The target was a LytR/AlgR family response regulator transcription factor from Gemmiger, possibly a single domain of it.

Target sequence: MQRLILYTPLADESRRLQQAVRSRMAAAGDEELQYLSFADAEAAAREIQTNGATLIGWDVSTEAARRALLPARAVCRSAFLLAIAERDTSPLLFLTPGIGPDSLVLRPVEKGEAERAAAEMAAELFRQAADDRRSFVIHSREGNRTVLYSSIYYFEARGRKIYLRLENQEIGFAGTLEQLETRLPPNFRRTHRSFVVNTDKIDRVLLTENTVVLWNGLSVPLSRSYKKEIKELPYG

Starting nanobody, numbered sequentially along the chain: EVQLVESGGGLVQAGGSLRLSCVASGITSPSYWMAWYRQPPGNERDWVATIISGGTFYADSVKGRFTVSRDNAKNTLYLQMNSLEPEDTATYYCWDRRNQIWGQGTLVTVSS

Predicted complex (target, then binder):
Amino acid sequence: MQRLILYTPLADESRRLQQAVRSRMAAAGDEELQYLSFADAEAAAREIQTNGATLIGWDVSTEAARRALLPARAVCRSAFLLAIAERDTSPLLFLTPGIGPDSLVLRPVEKGEAERAAAEMAAELFRQAADDRRSFVIHSREGNRTVLYSSIYYFEARGRKIYLRLENQEIGFAGTLEQLETRLPPNFRRTHRSFVVNTDKIDRVLLTENTVVLWNGLSVPLSRSYKKEIKELPYG
Amino acid sequence: EVQLVESGGGLVQAGGSLRLSCVASGITSPSYWMAWYRQPPGNERDWVATIISGGTFYADSVKGRFTVSRDNAKNTLYLQMNSLEPEDTATYYCWDRRNQIWGQGTLVTVSS
């Protein structure tokens, strides 16, 4: 769940910013966003540390508020941070690596500035969602490996592992096809108890030969129980 | 890979002007906060100017003489430096908050 954590002691400011983001989200698409507003910086910081944040709005005008933010920021450095500041707040106090704002609104927070900030927040949220939708993440001891879905030909189950097939290589990882299917985009379809195929990669389906031929020349099996579903897919 | 490449440095007489550029490549998301820093010979790196959505900010030593700007279509950050003084002699670096990277630097020498 995408999350907006908004800390400001000013209720009017909180309402204006939240309403601007809601309006932009409603106009832009179908991404869901949970809204959490706080008048207390420590409470907002605990929420971030406990459950994370995708978007943050934070009043950086006081030292106490800036100090409360630091440990929360450390656990979500990739979150988009909107700093809300008084015009006389020295920028050296909040334009720091520890806080790391992405955007700034100076008080008084007028409608136009709230709308600008909301547009940036929404754009970032949709960009991150699109990136997540475009890539499959493989977790390993050496770190995560990210692979574009458009590069994947198929997944094959062999024993207790799954092998992801790219043009010229395979990547193995622990898992089952049943678990994998719930995570994959709809263009990935089961053709066999051991195969899930990227239907965007299908060249042709050889029904009498129980075979799916892919554009790179590879073939994967097509079992009888899956023939109807695969036959009805649009190709090329 | 994300890279920042500075250019525009050189030798200039006191009172002169230079315009530095920092071109960002390999980025997939906007850089909302970018900054210029400088490192004078034999000294530590000092903050010069910041551009962020919603504002620009300058160190006291350069206010009124330097202007930071950017062209988002070209992914380029600029630093216009006017009324240069010998104390402005330094290697100038750009920095990008989103990707947490520095450029390689460009040397500015201001002769008296």
């Amino acid at each position: 769940m995408q999350r907006l954590i908004l800390y400001t002691p000013l209720a009017d400011e909180s309402r204006r910013l939240q309403q601007a983001v809601r309006s932009r989200m409603a106009a832009a698409g179908d991404e869901e966003l949970q809204y959490l507003s706080f008048a207390d910086a420590e409470a907002a910081a605990r929420e971030i540390q406990t459950n994370g944040a995708t978007l943050i709005g934070w009043d950086v005008s006081t030292e106490a508020a800036r100090r409360a933010l630091l440990p929360a920021r450390a656990v979500c450095r990739s979150a988009f941070l909107l700093a809300i500041a008084e015009r006389d707040t020295s920028p050296l106090l909040f334009l720091t690596p520890g806080i790391g704002p992405d955007s700034l609104v100076l008080r008084p927070v007028e409608k136009g500035e709230a709308e600008r900030a909301a547009a940036e927040m929404a754009a970032e949220l949709f960009r991150q969602a699109a990136d997540d939708r475009r890539s499959f993440v493989i977790h390993s001891r050496e770190g995560n490996r990210t692979v574009l879905y458009s590069s994947i030909y198929y997944f094959e189950a062999r024993g207790r592992k799954i092998y992801l097939r790219l043009e010229n290589q395979e990547i193995g990882f622990a898992g089952t096809l049943e678990q994998l299917e719930t995570r994959l985009p709809p263009n990935f379809r089961r053709t066999h108890r051991s195969f899930v195929v990227n239907t965007d990669k299908i060249d042709r389906v050889l029904l009498t030969e129980n075979t799916v031929v892919l554009w790179n020349g590879l073939s994967v099996p097509l079992s009888r129980s899956y023939k109807k579903e695969i036959k009805e897919l649009p190709y090329g | 890979e994300v890279q920042l490449v500075e250019s525009g440095g050189g030798l200039v007489q006191a009172g002169g002007s230079l315009r530095l550029s920092c071109v960002a490549s390999g980025i997939t998301s906007p850089s909302y906060w970018m900054a210029w820093y400088r490192q004078p010979p034999g000294n530590e790196r000092d903050w010069v100017a910041t551009i962020i959505s919603g504002g620009t900010f300058y160190a006291d030593s350069v206010k009124g003489r330097f202007t930071v700007s950017r062209d988002n279509a070209k992914n380029t950050l600029y630093l216009q430096m006017n009324s240069l003084e010998p104390e402005d002699t330094a290697t100038y670096y750009c920095w990008d908050r989103r990707n947490q990277i520095w450029g390689q630097g460009t040397l500015v020498t201001v002769s008296s």

Nothing was measured at the bench; all structures and effects on binding were computed.

The first mutant combined p.Tyr32His in CDR1 with p.Arg97Lys in CDR3, and the predicted call was worse. His32 kept tyrosine's contacts with the target's Phe80 and Asp102 but lost Glu120. Lys97 gained a hydrogen bond to the target's Gly100 backbone and a salt bridge to Asp102, while the binder's Arg98 lost its own bridge there, so one ion pair merely replaced another.

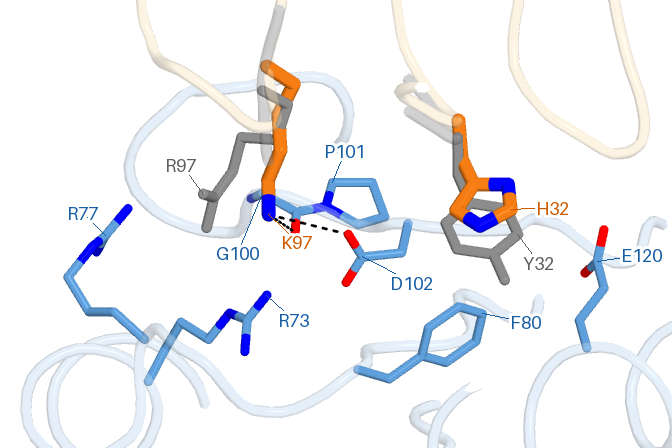
Mutations p.Arg97Lys and p.Tyr32His near target Phe80, Gly100, Asp102 and Glu120, with old side chains gray, new ones orange and target residues blue. Each close-up shows one of several predicted models, with close polar atoms joined by dashes; the text counts only contacts that most of the models share.

The CDR1 pair p.Ser29Tyr and p.Tyr32Leu was predicted to leave the nanobody less able to bind. Tyr29 kept serine's contact with the target's Arg127 and added hydrogen bonds to its backbone and to Asp131. Leu32 retained all of tyrosine's partners, so the contacts did not explain the loss.

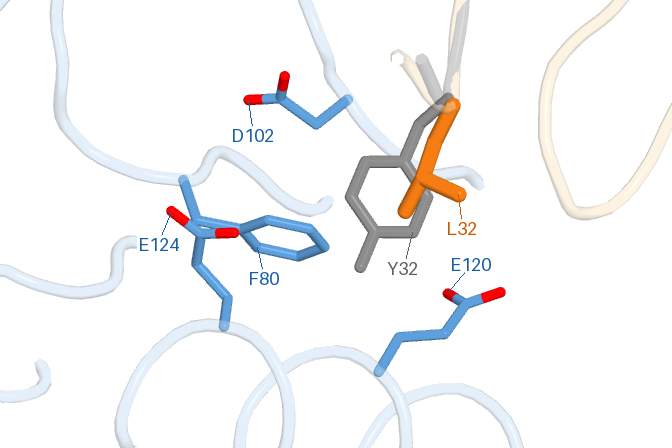
Mutation p.Tyr32Leu beside target Phe80, Asp102, Glu120 and Glu124.

With p.Pro30Leu in CDR1 and p.Ser53Glu in CDR2, the binder was expected to grip far more loosely than the incumbent, still the starting design. No reliable complex emerged. Pro30 had made no lasting contact, but Ser53 had hydrogen-bonded to the target's Glu120 and paired backbone to backbone with Leu104 on a strand. A longer, acidic side chain beside Glu120 was the likelier culprit.

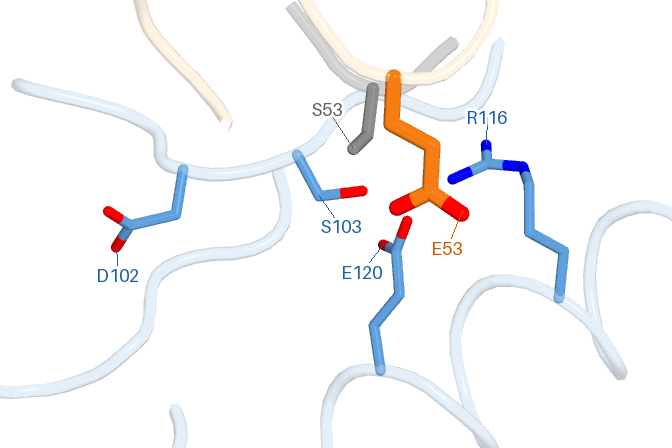
Mutation p.Ser53Glu, overlaid on the earlier pose, near target Asp102, Ser103, Arg116 and Glu120.

The mutant carrying p.Tyr32Phe and p.Arg98Tyr was predicted to lose much affinity, and could not be placed with confidence. Arg98 in CDR3 had bridged the target's Asp102 and Glu124 and hydrogen-bonded to the Ser78 backbone. Removing its charge from this acidic patch plausibly mattered more than removing the hydroxyl of Tyr32.

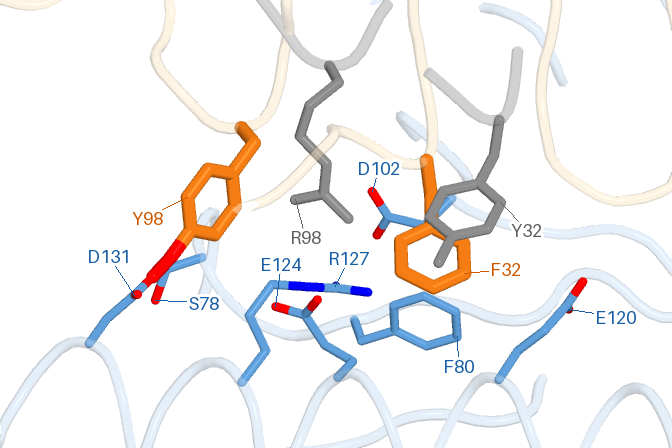
Mutations p.Tyr32Phe and p.Arg98Tyr near target Ser78, Phe80, Asp102 and Glu124.

With p.Ser29Phe alone, the modelled interaction was undermined. Serine had rested against the target's Arg127, whereas phenylalanine found no steady partner. Both aromatics tried here had now appeared in losing mutants, suggesting that this site did not reward a ring.

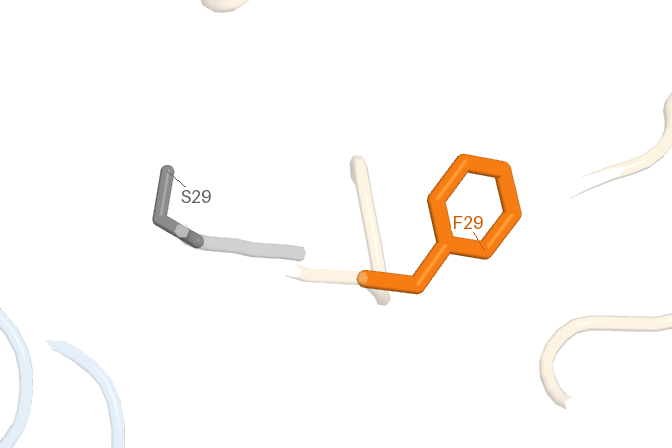
Mutation p.Ser29Phe, with the old binder overlaid on the new pose and no target residue near enough to draw.

For p.Ser53Tyr with p.Phe57Arg, both in CDR2, the computed call was far worse, with no dependable pose. Phe57 had lain against the target's Pro91, Leu95 and Leu104, a greasy surface ill suited to a charge. Tyrosine may also have crowded the spot where Ser53 met the strand, so either mutation could have been responsible.

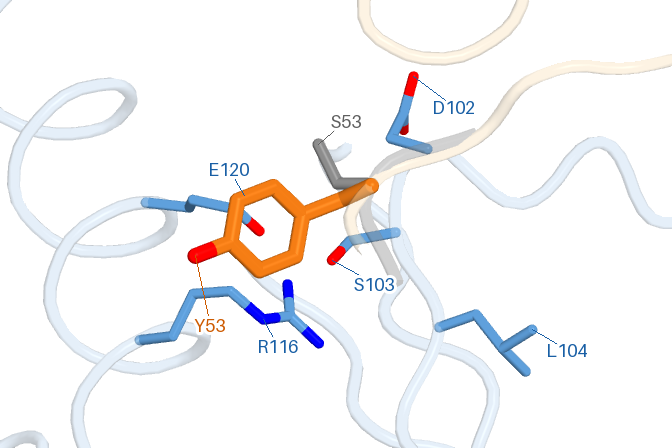
Mutation p.Ser53Tyr, overlaid on the earlier pose, near target Ser103, Leu104, Arg116 and Glu120.

Combining p.Tyr32Leu and p.Trp33Leu in CDR1 was predicted to leave the nanobody better able to bind, and this mutant became the incumbent. Leu32 held the target's Phe80 and Glu120 but released Asp102. Where tryptophan had touched Leu95, Thr96, Gly100 and Pro101, Leu33 reached only Pro101. However, the binder's Trp95 now met the target's Pro97, and its Arg97 hydrogen-bonded to the backbone of Arg77 and Ala79, although Arg98 lost its bridge to Asp102. Slimming CDR1 may have let CDR3 settle against these target loops.

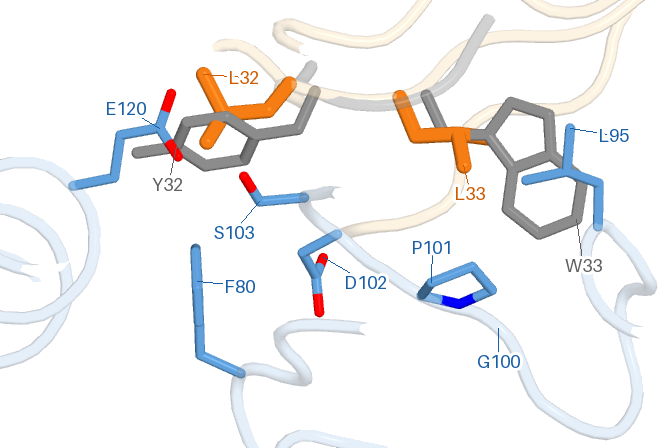
Mutations p.Trp33Leu and p.Tyr32Leu near target Phe80, Leu95, Pro101 and Glu120.

Once p.Ile52Asp was made in CDR2, the predicted grip was far looser than the incumbent's, and no credible pose remained. Ile52 had covered the target's Asp102, Ser103 and Leu104. Aspartate probably failed by trading that hydrophobic packing for a carboxylate next to another acid.

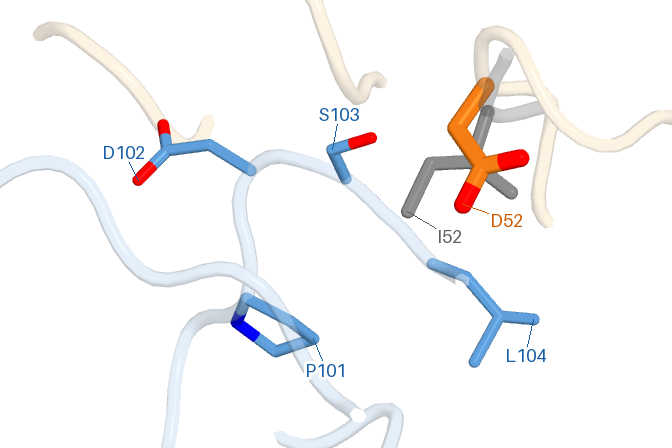
Mutation p.Ile52Asp, overlaid on the earlier pose, beside target Pro101, Asp102, Ser103 and Leu104.

The mutant with p.Leu33Met and p.Gly55Arg was expected to gain affinity, and both mutations were carried forward. Met33 touched the target's Asp102 instead of Pro101. In CDR2, where glycine had made no stable contact, Arg55 lay against the target's Leu106 and formed a salt bridge with Glu113, despite the nearby positive charges of Arg87 and Arg116. That new foothold was an attractive explanation, though neither mutation was tested alone.

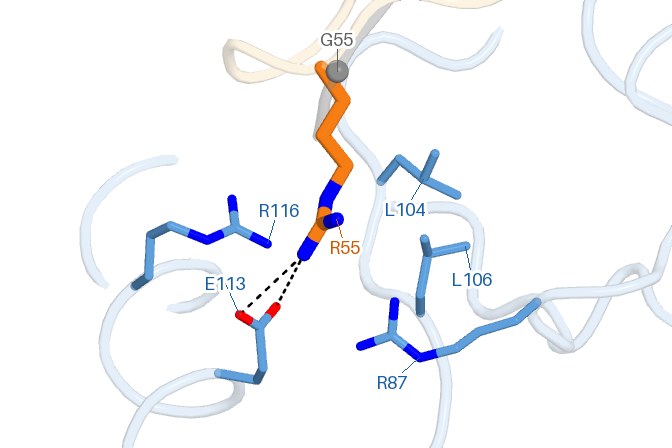
Mutation p.Gly55Arg among target Arg87, Leu104, Leu106, Glu113 and Arg116.

With p.Ser53His and p.Arg97Glu, the computed interaction was severely undermined, leaving no trustworthy complex. Ser53 had hydrogen-bonded to the target's Ser103, Glu120 and Leu104 backbone, in a space perhaps too tight for histidine. Arg97 had bonded to the target backbone at Arg77, Ala79 and Gly100 and bridged Asp102. Glutamate could not donate those hydrogen bonds and would be expected to repel the aspartate.

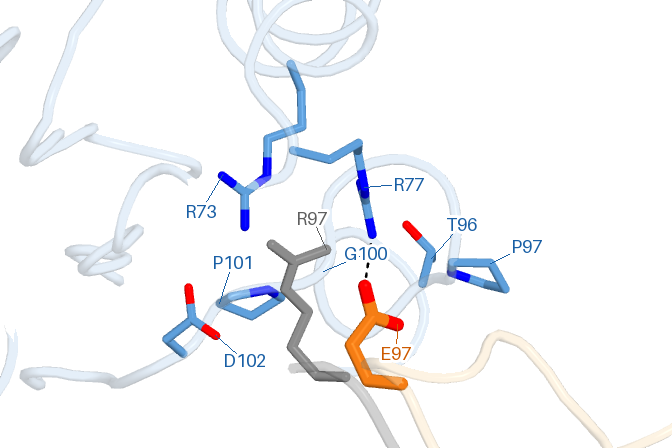
Mutation p.Arg97Glu near target Arg73, Arg77, Gly100 and Asp102.

For p.Gly54Ile in CDR2, the predicted call was better, making it the new incumbent. Glycine had offered no persistent contact, whereas isoleucine leaned on the target's Arg116, presumably along its aliphatic stem. The binder's Ser53 gained a hydrogen bond to Arg116 while losing those to Ser103 and Leu104, and Ile52 lost touch with Leu95. The added packing seemed the better explanation, since the same Ser53 bond had also appeared in both losing position 29 mutants.

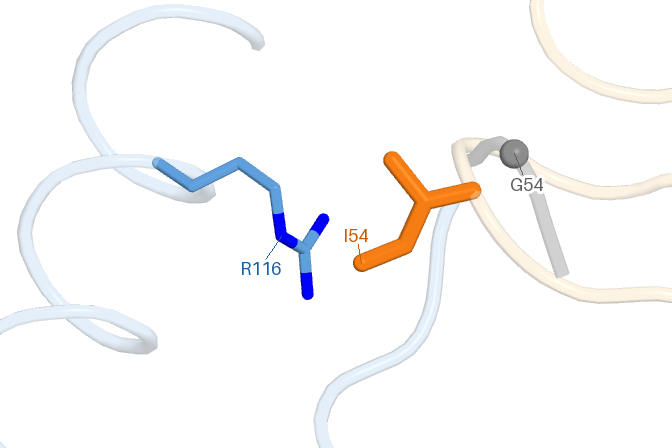
Mutation p.Gly54Ile beside target Arg116.

The CDR1 pair p.Thr28Val and p.Leu32Phe was predicted to leave the nanobody less able to bind. Thr28 had only grazed the target's Arg127, Asp131 and Arg134, and valine made no steady contact. Phe32 kept leucine's partners, Phe80 and Glu120, but the binder's Tyr37 and Trp95 both lost the target's Pro97. The larger ring may have shifted how the nanobody sat.

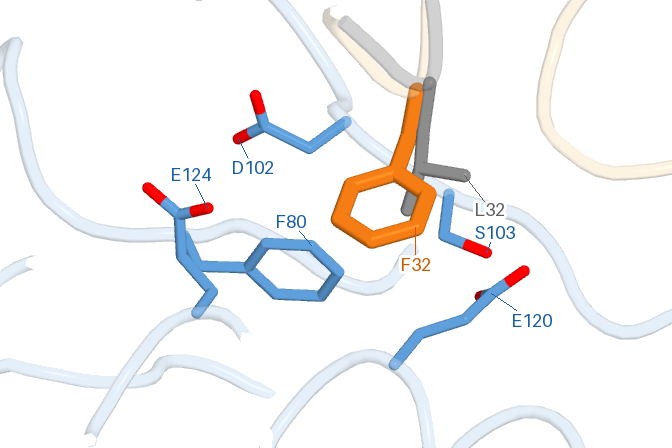
Mutation p.Leu32Phe near target Phe80, Asp102 and Glu120.

The mutant bearing p.Ser53Tyr and p.Arg97Met was expected to grip far more loosely than the incumbent, and yielded no convincing pose. Tyrosine replaced a serine bonded to the target's Arg116 and Glu120. Methionine could mimic arginine's stem, but not its salt bridge to Asp102 or its hydrogen bond to the Arg77 backbone. The two effects could not be separated.

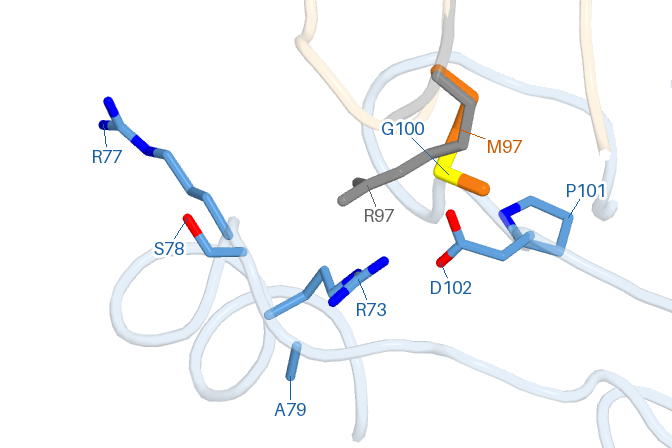
Mutation p.Arg97Met, overlaid on the earlier pose, near target Arg77, Gly100, Pro101 and Asp102.

Together, p.Leu32Ile and p.Ile52Val were predicted to cost affinity. Ile32 kept the target's Phe80 and Glu120 and added Ser103. Val52 retained Ser103 and Leu104 but no longer reached Pro101 or Asp102, suggesting that isoleucine's extra carbon filled useful space.

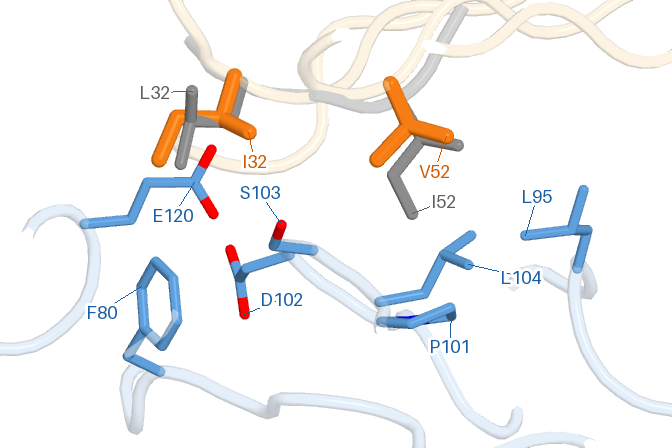
Mutations p.Ile52Val and p.Leu32Ile near target Phe80, Pro101, Asp102, Ser103 and Leu104.

With p.Thr28Gln and p.Ile54Tyr, the modelled interaction was preserved at about the incumbent's level, and the incumbent stayed. Gln28 turned a glancing contact into a hydrogen bond with the target's Arg134. Tyr54 kept the Arg116 packing, and also touched and hydrogen-bonded to Glu113. These polar additions may have done little more than replace bonds to water.

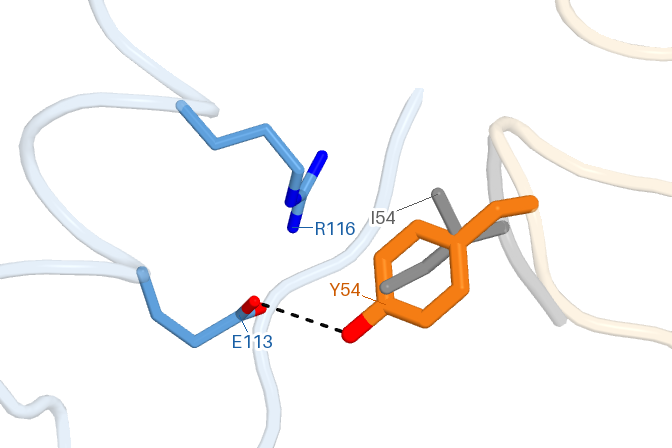
Mutation p.Ile54Tyr beside target Glu113 and Arg116.

The best design overall therefore carried p.Tyr32Leu, p.Trp33Met, p.Gly54Ile and p.Gly55Arg. It was predicted to bind far better than the starting nanobody, with a confidently modelled interface.

Final sequence: EVQLVESGGGLVQAGGSLRLSCVASGITSPSLMMAWYRQPPGNERDWVATIISIRTFYADSVKGRFTVSRDNAKNTLYLQMNSLEPEDTATYYCWDRRNQIWGQGTLVTVSS

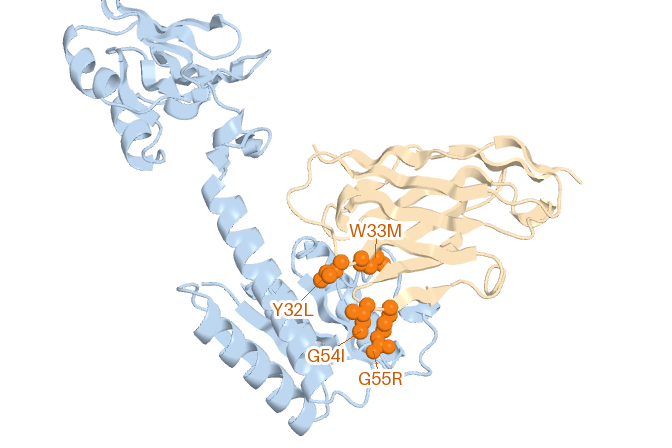
The whole final complex, with the target pale blue, the binder pale orange and side chains that differ from the start as orange spheres.

Against this target, the predictions favored a hydrophobic CDR2 core, with Ile52 over the target's Pro101 to Leu104 and Phe57 against Pro91, Leu95 and Leu104. Beside it they favored a small hydrogen-bonding Ser53, a side chain at 54 able to cover the target's Arg116, and Arg55 reaching Glu113. In CDR3 they favored Arg97 and Arg98 facing the target's Asp102 and Glu124. Moderate aliphatic side chains at binder positions 32 and 33 accompanied the gains, as did contact between the binder's Trp95 and the target's Pro97.

The changes to avoid were an acid at binder position 52 and a ring at 29. Shortening Ile52, enlarging Ser53, charging position 57 or removing either CDR3 positive charge also looked unfavorable, though each was seen only alongside another mutation. Extra hydrogen bonds alone did not reliably improve predicted binding.